The target is a DUF2461 domain-containing protein from a Saprospiraceae bacterium.

Target sequence: MPVYFDEDFQKFFKGLVKNNKREWFNSHKELFKNKVEKPFHELVTDVIDAMKEINPKIQINSKDAVFRIYKDIRFSKDKTPYKEHISAIVSPGARKDFTATGVYIEFNHEGIKVYSGIYEPNRKQLASIRYYIADHLKEFQKVKADKKFVNRFGKILGDQNKVLPVDLKAAAAQENLIYNKNFYFNCNLDKTMLFSPKLVKEIIACYKDSLAVNVFLEQAIRAGE

Starting binder: GPLEEELRDLQEQFKKLKAENARKKAARAAGLSGETEEEAAFLQDSVMSVQPAILSVKFRLRQ

In silico complex, binder last:
């Protein structure tokens, strides 16, 4: 397997963090293009190809998946013009569909963050998930305790509401995650993975370890459609 | 503290970006928008990008 990055990847982001300004970025634009952006697109292409073998609904290219380095600073107190990471979302909807399951990967000089789950369900989707968990309580408790999921991610995270509809209270007493407003989980990969020929394989392992939970969440959303 | 303030700022930005995105989508659906596909993609990218930043700060606050 290829090694996509070298020390210039870390050099770029260390420099960008210290000099997050247009002038510095423009003078390092070739370093960004050649040592960050192009290798990241190559990595994401290989991740997409490997994930397609597991989920054929993934029919995207790296351009669909990779986020821009430019920040949108509207409504932001932090006016730095550039993201201090490079990232992608690999899923059937890529950057266009909030509910399609896959992985979000975020790379910088400190390492790799991997997120998955449902970050921002709409009101209908949230209700569908909550009632589906209540109706499939034993199944949900089995999937959230899946050994591969727990070893990789630990537990399902999320913000919670304080109050639920009365007809969910009995189920929520048995499963506190029914209070959740979102259902996400994450892990970190060490920065030594940036230089490893096993990088794609490790990202795919994270994706596979997410499937018990993500398939359940997709079923929950579909049930309320 | 500084992490709590950062979280509030990101949450406010996220809320405003989502509202802007929803307003622009409604205008496109009604045929009232001059927004290009590139501009729509930029705003969608913006909304999606703030989400992991919020999650990262929340994770740091619980450490």
């Amino acid at each position: 397997m290829p090694v996509y990055f070298d020390e210039d990847f870390q050099k770029f982001f260390k420099g960008l963090v210290k000099n997050n300004k247009r002038e510095w970025f423009n003078s390092h634009k070739e370093l960004f293009k050649n040592k960050v952006e192009k290798p990241f697109h190559e990595l994401v292409t290989d991740v997409i190809d490997a994930m397609k073998e597991i989920n054929p609904k993934i029919q995207i290219n790296s351009k669909d998946a990779v986020f821009r380095i430019y920040k949108d600073i509207r409504f932001s107190k932090d006016k730095t013009p550039y993201k201090e990471h490079i990232s992608a979302i690999v899923s059937p909807g890529a950057r266009k569909d909030f509910t399609a399951t896959g992985v979000y990967i975020e790379f910088n000089h400190e390492g790799i963050k991997v997120y998955s789950g449902i970050y921002e369900p709409n009101r209908k989707q949230l209700a569908s998930i909550r009632y589906y968990i209540a109706d499939h309580l034993k199944e949900f408790q089995k999937v959230k305790a899946d050994k591969k999921f727990v070893n990789r991610f630990g537990k399902i995270l999320g913000d919670q509401n304080k109050v639920l509809p009365v007809d969910l209270k009995a189920a929520a007493a048995q499963e506190n995650l029914i209070y959740n407003k979102n259902f996400y989980f994450n892990c970190n990969l060490d920065k030594t993975m940036l230089f490893s020929p096993k990088l794609v394989k490790e990202i795919i392992a994270c994706y596979k370890d997410s499937l018990a939970v993500n398939v359940f969440l997709e079923q929950a959303i579909r049930a309320g459609e | 503290g500084p992490l709590e303030e950062e979280l509030r700022d990101l949450q406010e930005q996220f809320k405003k970006l989502k509202a802007e995105n929803a307003r622009k989508k409604a205008a496109r659906a009604a045929g009232l928008s001059g927004e290009t596909e590139e501009e729509a993609a930029f705003l969608q990218d913006s909304v999606m990008s703030v989400q992991p930043a919020i999650l990262s700060v929340k994770f740091r606050l619980r450490q």

All structures and binding outcomes here are computed predictions, with no experimental backing.

The first variant was L17G, in the binder's first helix, where leucine packed against target F75. The swap rendered the binder far less sticky in the prediction. Glycine only grazed target R74 and F75, so lost packing and a floppier helix were likely causes. The starting design remained the running best.

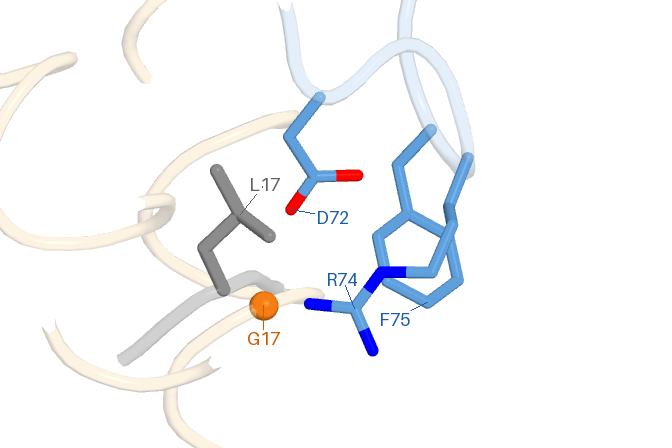
L17G near target D72, R74 and F75, with the old side chain gray, the new one orange and target residues blue. These views use one predicted model apiece and draw its polar contacts as dashes; only those that persist from model to model count as bonds in the text.

D45E lengthened a second-helix aspartate that lay against target F67 and R68, hydrogen-bonded to the R68 backbone and formed salt bridges with R68, K83 and R95. Under this swap, predicted binding was better. Glutamate retained the backbone bond and arginine bridges and added packing on R95, suggesting that extra reach suited this basic patch. D45E was carried forward.

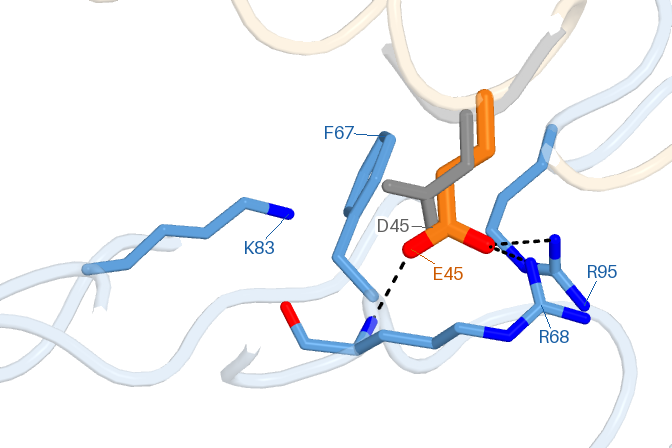
D45E beside target F67, R68, K83 and R95.

K16R replaced a first-helix lysine resting on target F75. Introducing arginine left predicted affinity about level. It rested on the same ring, which apparently accepted either long side chain. The swap was dropped.

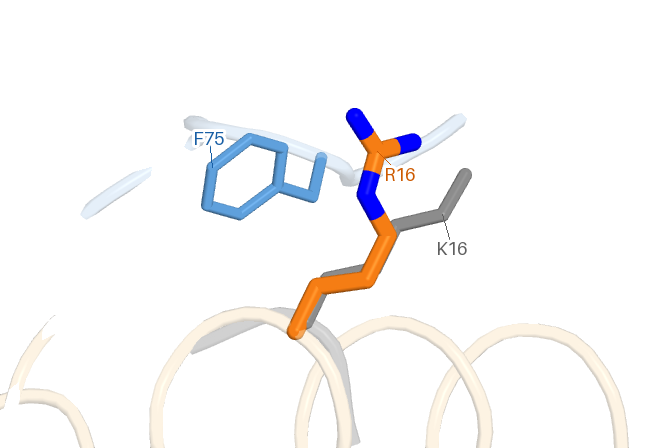
K16R beside target F75.

K18E+E45D altered a first-helix lysine paired with target E120 and the glutamate in the basic patch. This variant was predicted to bind more loosely and was discarded. Binder E18 found no steady partner, while D45 kept salt bridges but lost the backbone bond and its packing on the arginines. Undoing the earlier gain probably hurt; the charge reversal's share was unclear.

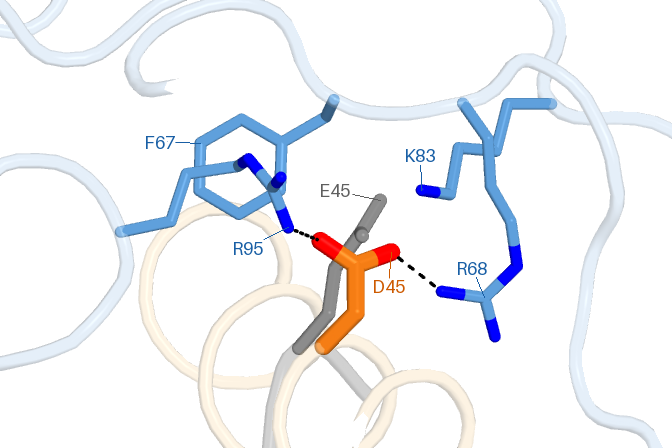
E45D beside target F67, R68, K83 and R95.

F59E+R60K changed the far end of the second helix, where phenylalanine only brushed target N186 and N188 and arginine had no lasting contact. The pair made the modelled binder stickier. Binder E59 hydrogen-bonded to target Y115, N186 and N188, while K60 stayed unengaged. These polar strand residues may have been a poor setting for phenylalanine, though neither swap was tested alone. Both joined the running best.

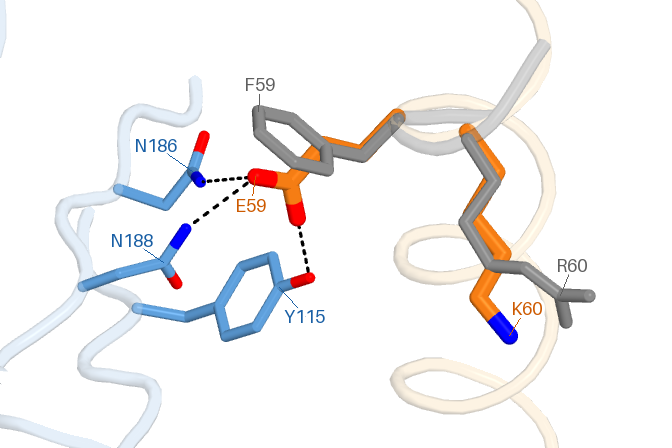
F59E+R60K with target Y115, N186 and N188.

E45W+S56E replaced the glutamate in the basic patch and a second-helix serine hydrogen-bonded to target K113. Under these swaps, predicted binding was far worse, and neither was kept. Tryptophan lay against target D64, F67 and R95 without the former salt bridges or backbone bond. Binder E56 gained a bridge to K113, so the loss at 45 was the likelier cause.

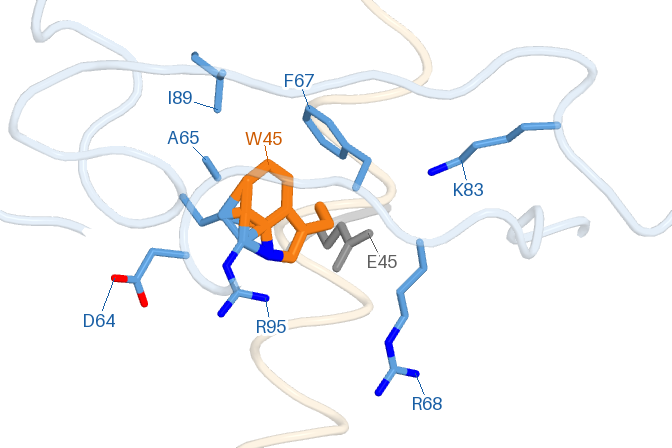
E45W among target D64, F67, R68, K83 and R95.

E45K reversed the charge of the glutamate that bridged target R68, K83 and R95. Introducing lysine sharply lowered predicted affinity. It still touched F67 and R95 but put positive charge next to R95, probably turning attraction into repulsion. Glutamate stayed.

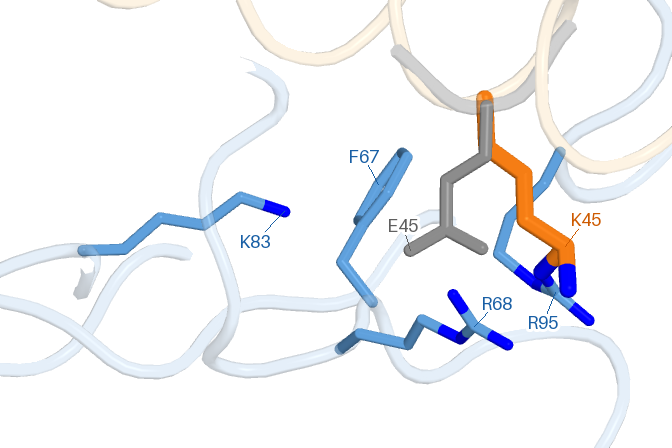
E45K facing target F67, R68, K83 and R95.

Q51G removed a second-helix side chain that packed on target Y119 and hydrogen-bonded to its backbone. The variant was predicted to bind about as tightly as the running best. Glycine made no steady contact, suggesting that the glutamine contributed little. The swap was not adopted.

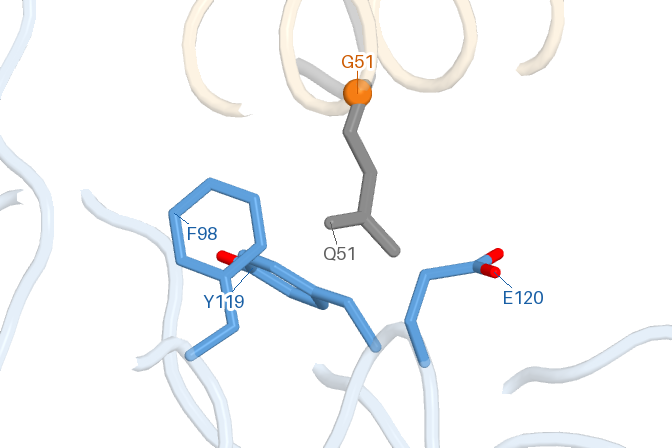
Q51G near target F98, Y119 and E120.

P52F replaced a proline within the second helix that touched target Y104. It rendered the binder stickier in the model. Phenylalanine reached target Y115 and Y119 as well as Y104, plausibly filling this tyrosine cluster better, and removing proline may also have steadied the helix. P52F was carried forward.

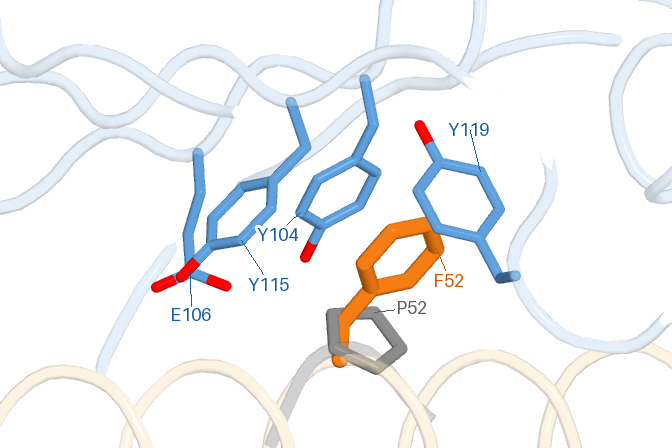
P52F among target Y104, E106, Y115 and Y119.

Q13N+E59L shortened a first-helix glutamine that touched target F75 and S76 and bonded to the D72 backbone, and replaced the glutamate bonded to Y115, N186 and N188. Predicted binding was essentially unaffected. Asparagine kept only the packing, and leucine lay against Y115 and N186. The lost hydrogen bonds seemed dispensable or were offset by packing. Neither swap was kept.

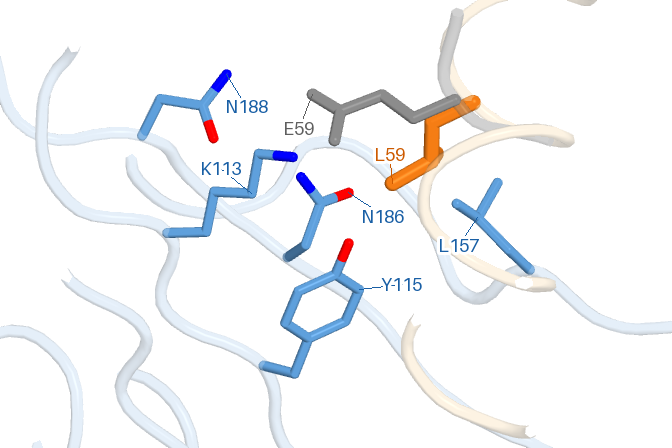
E59L near target K113, Y115, N186 and N188.

F42L changed a second-helix ring lying on target R68 and D72. Introducing leucine roughly preserved predicted affinity. It packed on R68 alone, so an aromatic ring appeared unnecessary here. The running best retained phenylalanine.

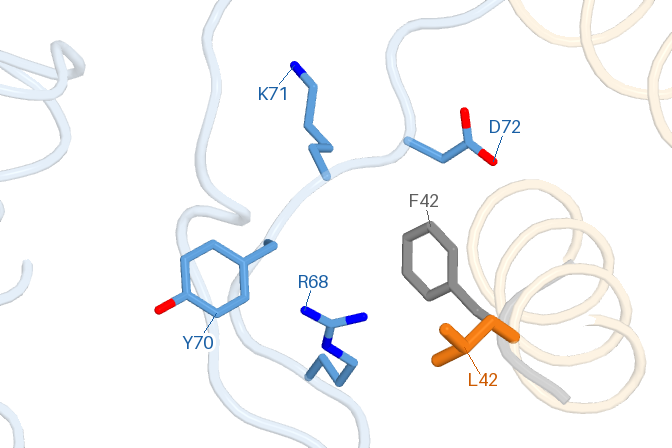
F42L beside target R68, Y70, K71 and D72.

K16Y+E45Y put tyrosines in place of the lysine on target F75 and the glutamate in the basic patch. The variant was expected to bind more loosely and was set aside. Binder Y16 still packed on F75, whereas Y45 engaged only target R95, through packing and a hydrogen bond. Losing the acid's salt bridges was the more plausible cause, in line with the other swaps at 45.

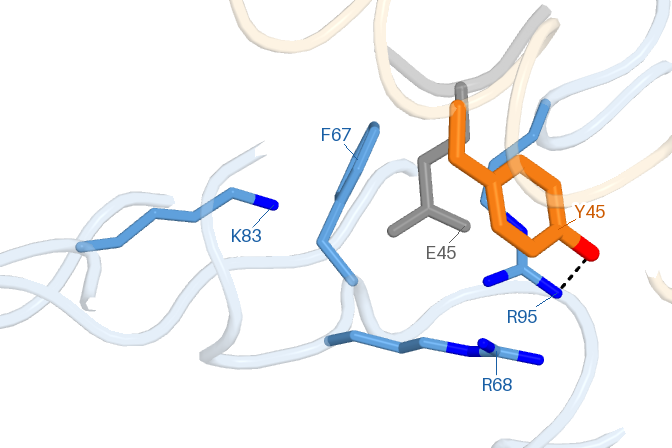
E45Y beside target F67, R68, K83 and R95.

S56Q enlarged the serine bonded to target K113. It rendered the modelled binder neither more nor less sticky. Glutamine bonded to target E106 and packed on K113 and Y115, while binder E59 lost its bond to N188, perhaps an even trade. Serine stayed.

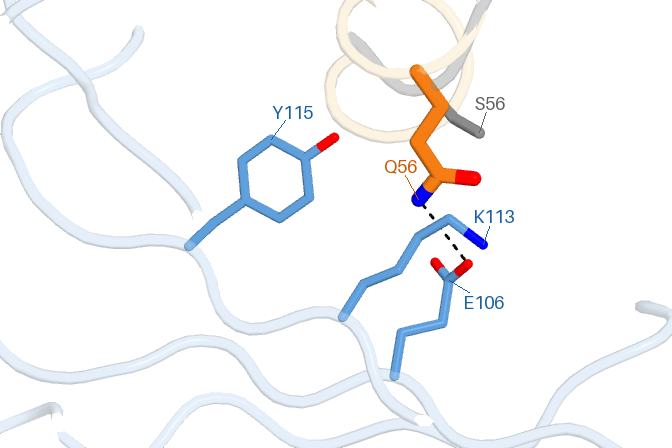
S56Q near target E106, K113 and Y115.

K18R+E20R changed the lysine paired with target E120 and a first-helix glutamate that now bridged target R74 and touched F75. Under this pair, predicted binding hardly moved. Binder R18 kept its bridge and added packing on E120, while R20 stayed on F75 but faced the like charge of R74. Either the effects cancelled or both were small. Neither swap was adopted.

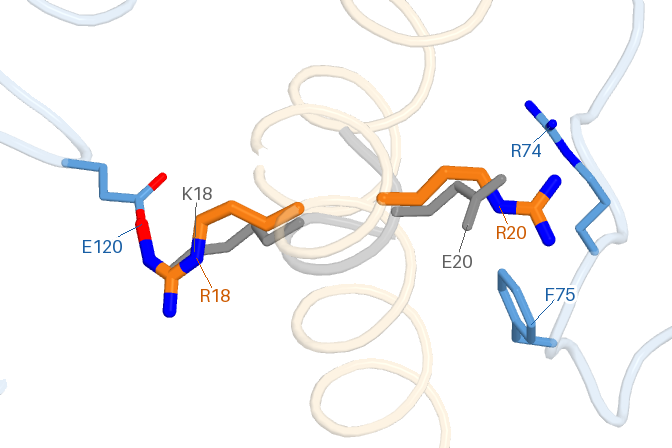
K18R+E20R with target R74, F75 and E120.

E20D+F52M shortened the acid bridging target R74 and replaced the phenylalanine in the tyrosine cluster. Introducing both kept predicted affinity about the same. Aspartate preserved the bridge and the F75 contact, and methionine reached Y104, Y115 and Y119, suggesting that hydrophobic bulk mattered more than a ring at 52. The running best stood.

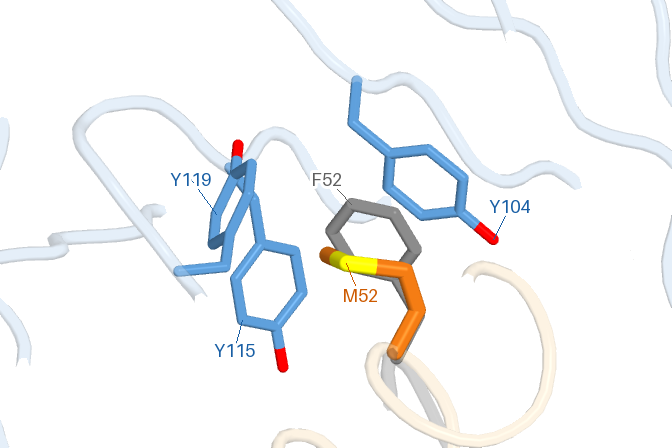
F52M among target Y104, Y115 and Y119.

E59N put a shorter, neutral amide in place of the glutamate bonded to target Y115, N186 and N188. The variant was predicted to bind much like the running best and was not kept. Asparagine still bonded to Y115 and N186, so the charge appeared unnecessary.

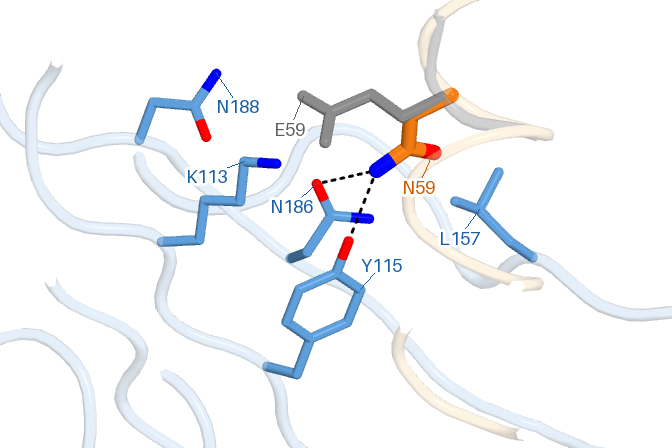
E59N near target K113, Y115, N186 and N188.

E59D shortened that same glutamate while retaining its charge. It left the modelled binder about as sticky and was not adopted. Aspartate made only glancing contact with target Y115, N186 and N188, so hydrogen bonds there did not explain the gain from F59E+R60K. Removing phenylalanine, or the swap at 60, may have mattered more.

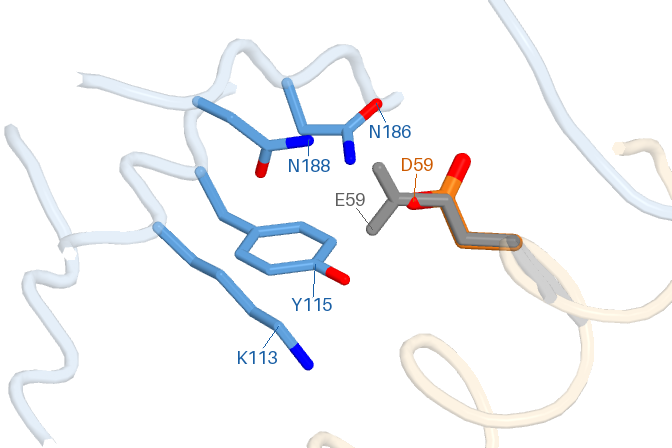
E59D near target K113, Y115, N186 and N188.

The best design overall carried D45E+P52F+F59E+R60K. It was predicted to bind far better than the start, with a confidently modelled interface.

Final binder: GPLEEELRDLQEQFKKLKAENARKKAARAAGLSGETEEEAAFLQESVMSVQFAILSVKEKLRQ

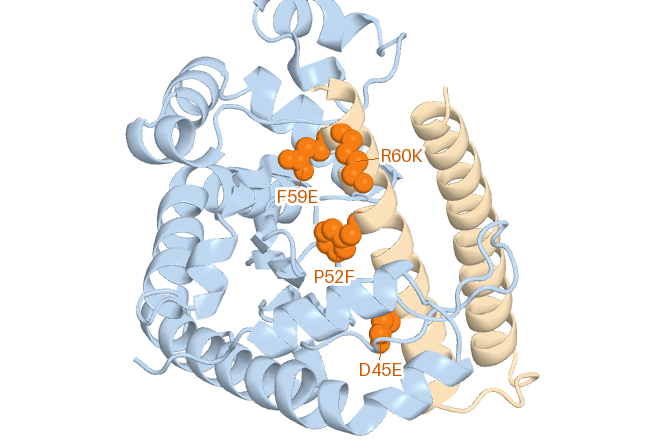
The final complex, with the target pale blue, the binder pale orange and side chains that differ from the start as orange spheres.

Against this target, the predictions favor an acid at binder position 45, glutamate over aspartate, reaching target R68, K83 and R95 while packing on F67. They also favor a large hydrophobic side chain at 52, phenylalanine or apparently methionine, against target Y104, Y115 and Y119, and leucine at 17 against target F75. Binder M48, on target F67, I89, R95 and F98, and L55, on Y115, Y119 and Y184, supplied further packing but were never varied.

Binder position 59 accepted glutamate, aspartate, asparagine or leucine, and positions 16, 42, 51 and 56 each tolerated a swap made alone. The predictions argue against glycine at 17, a return to proline at 52 and positive charge at 45. Less firmly, since these were tested only alongside other swaps, they discourage bulky aromatics at 45 and phenylalanine at 59.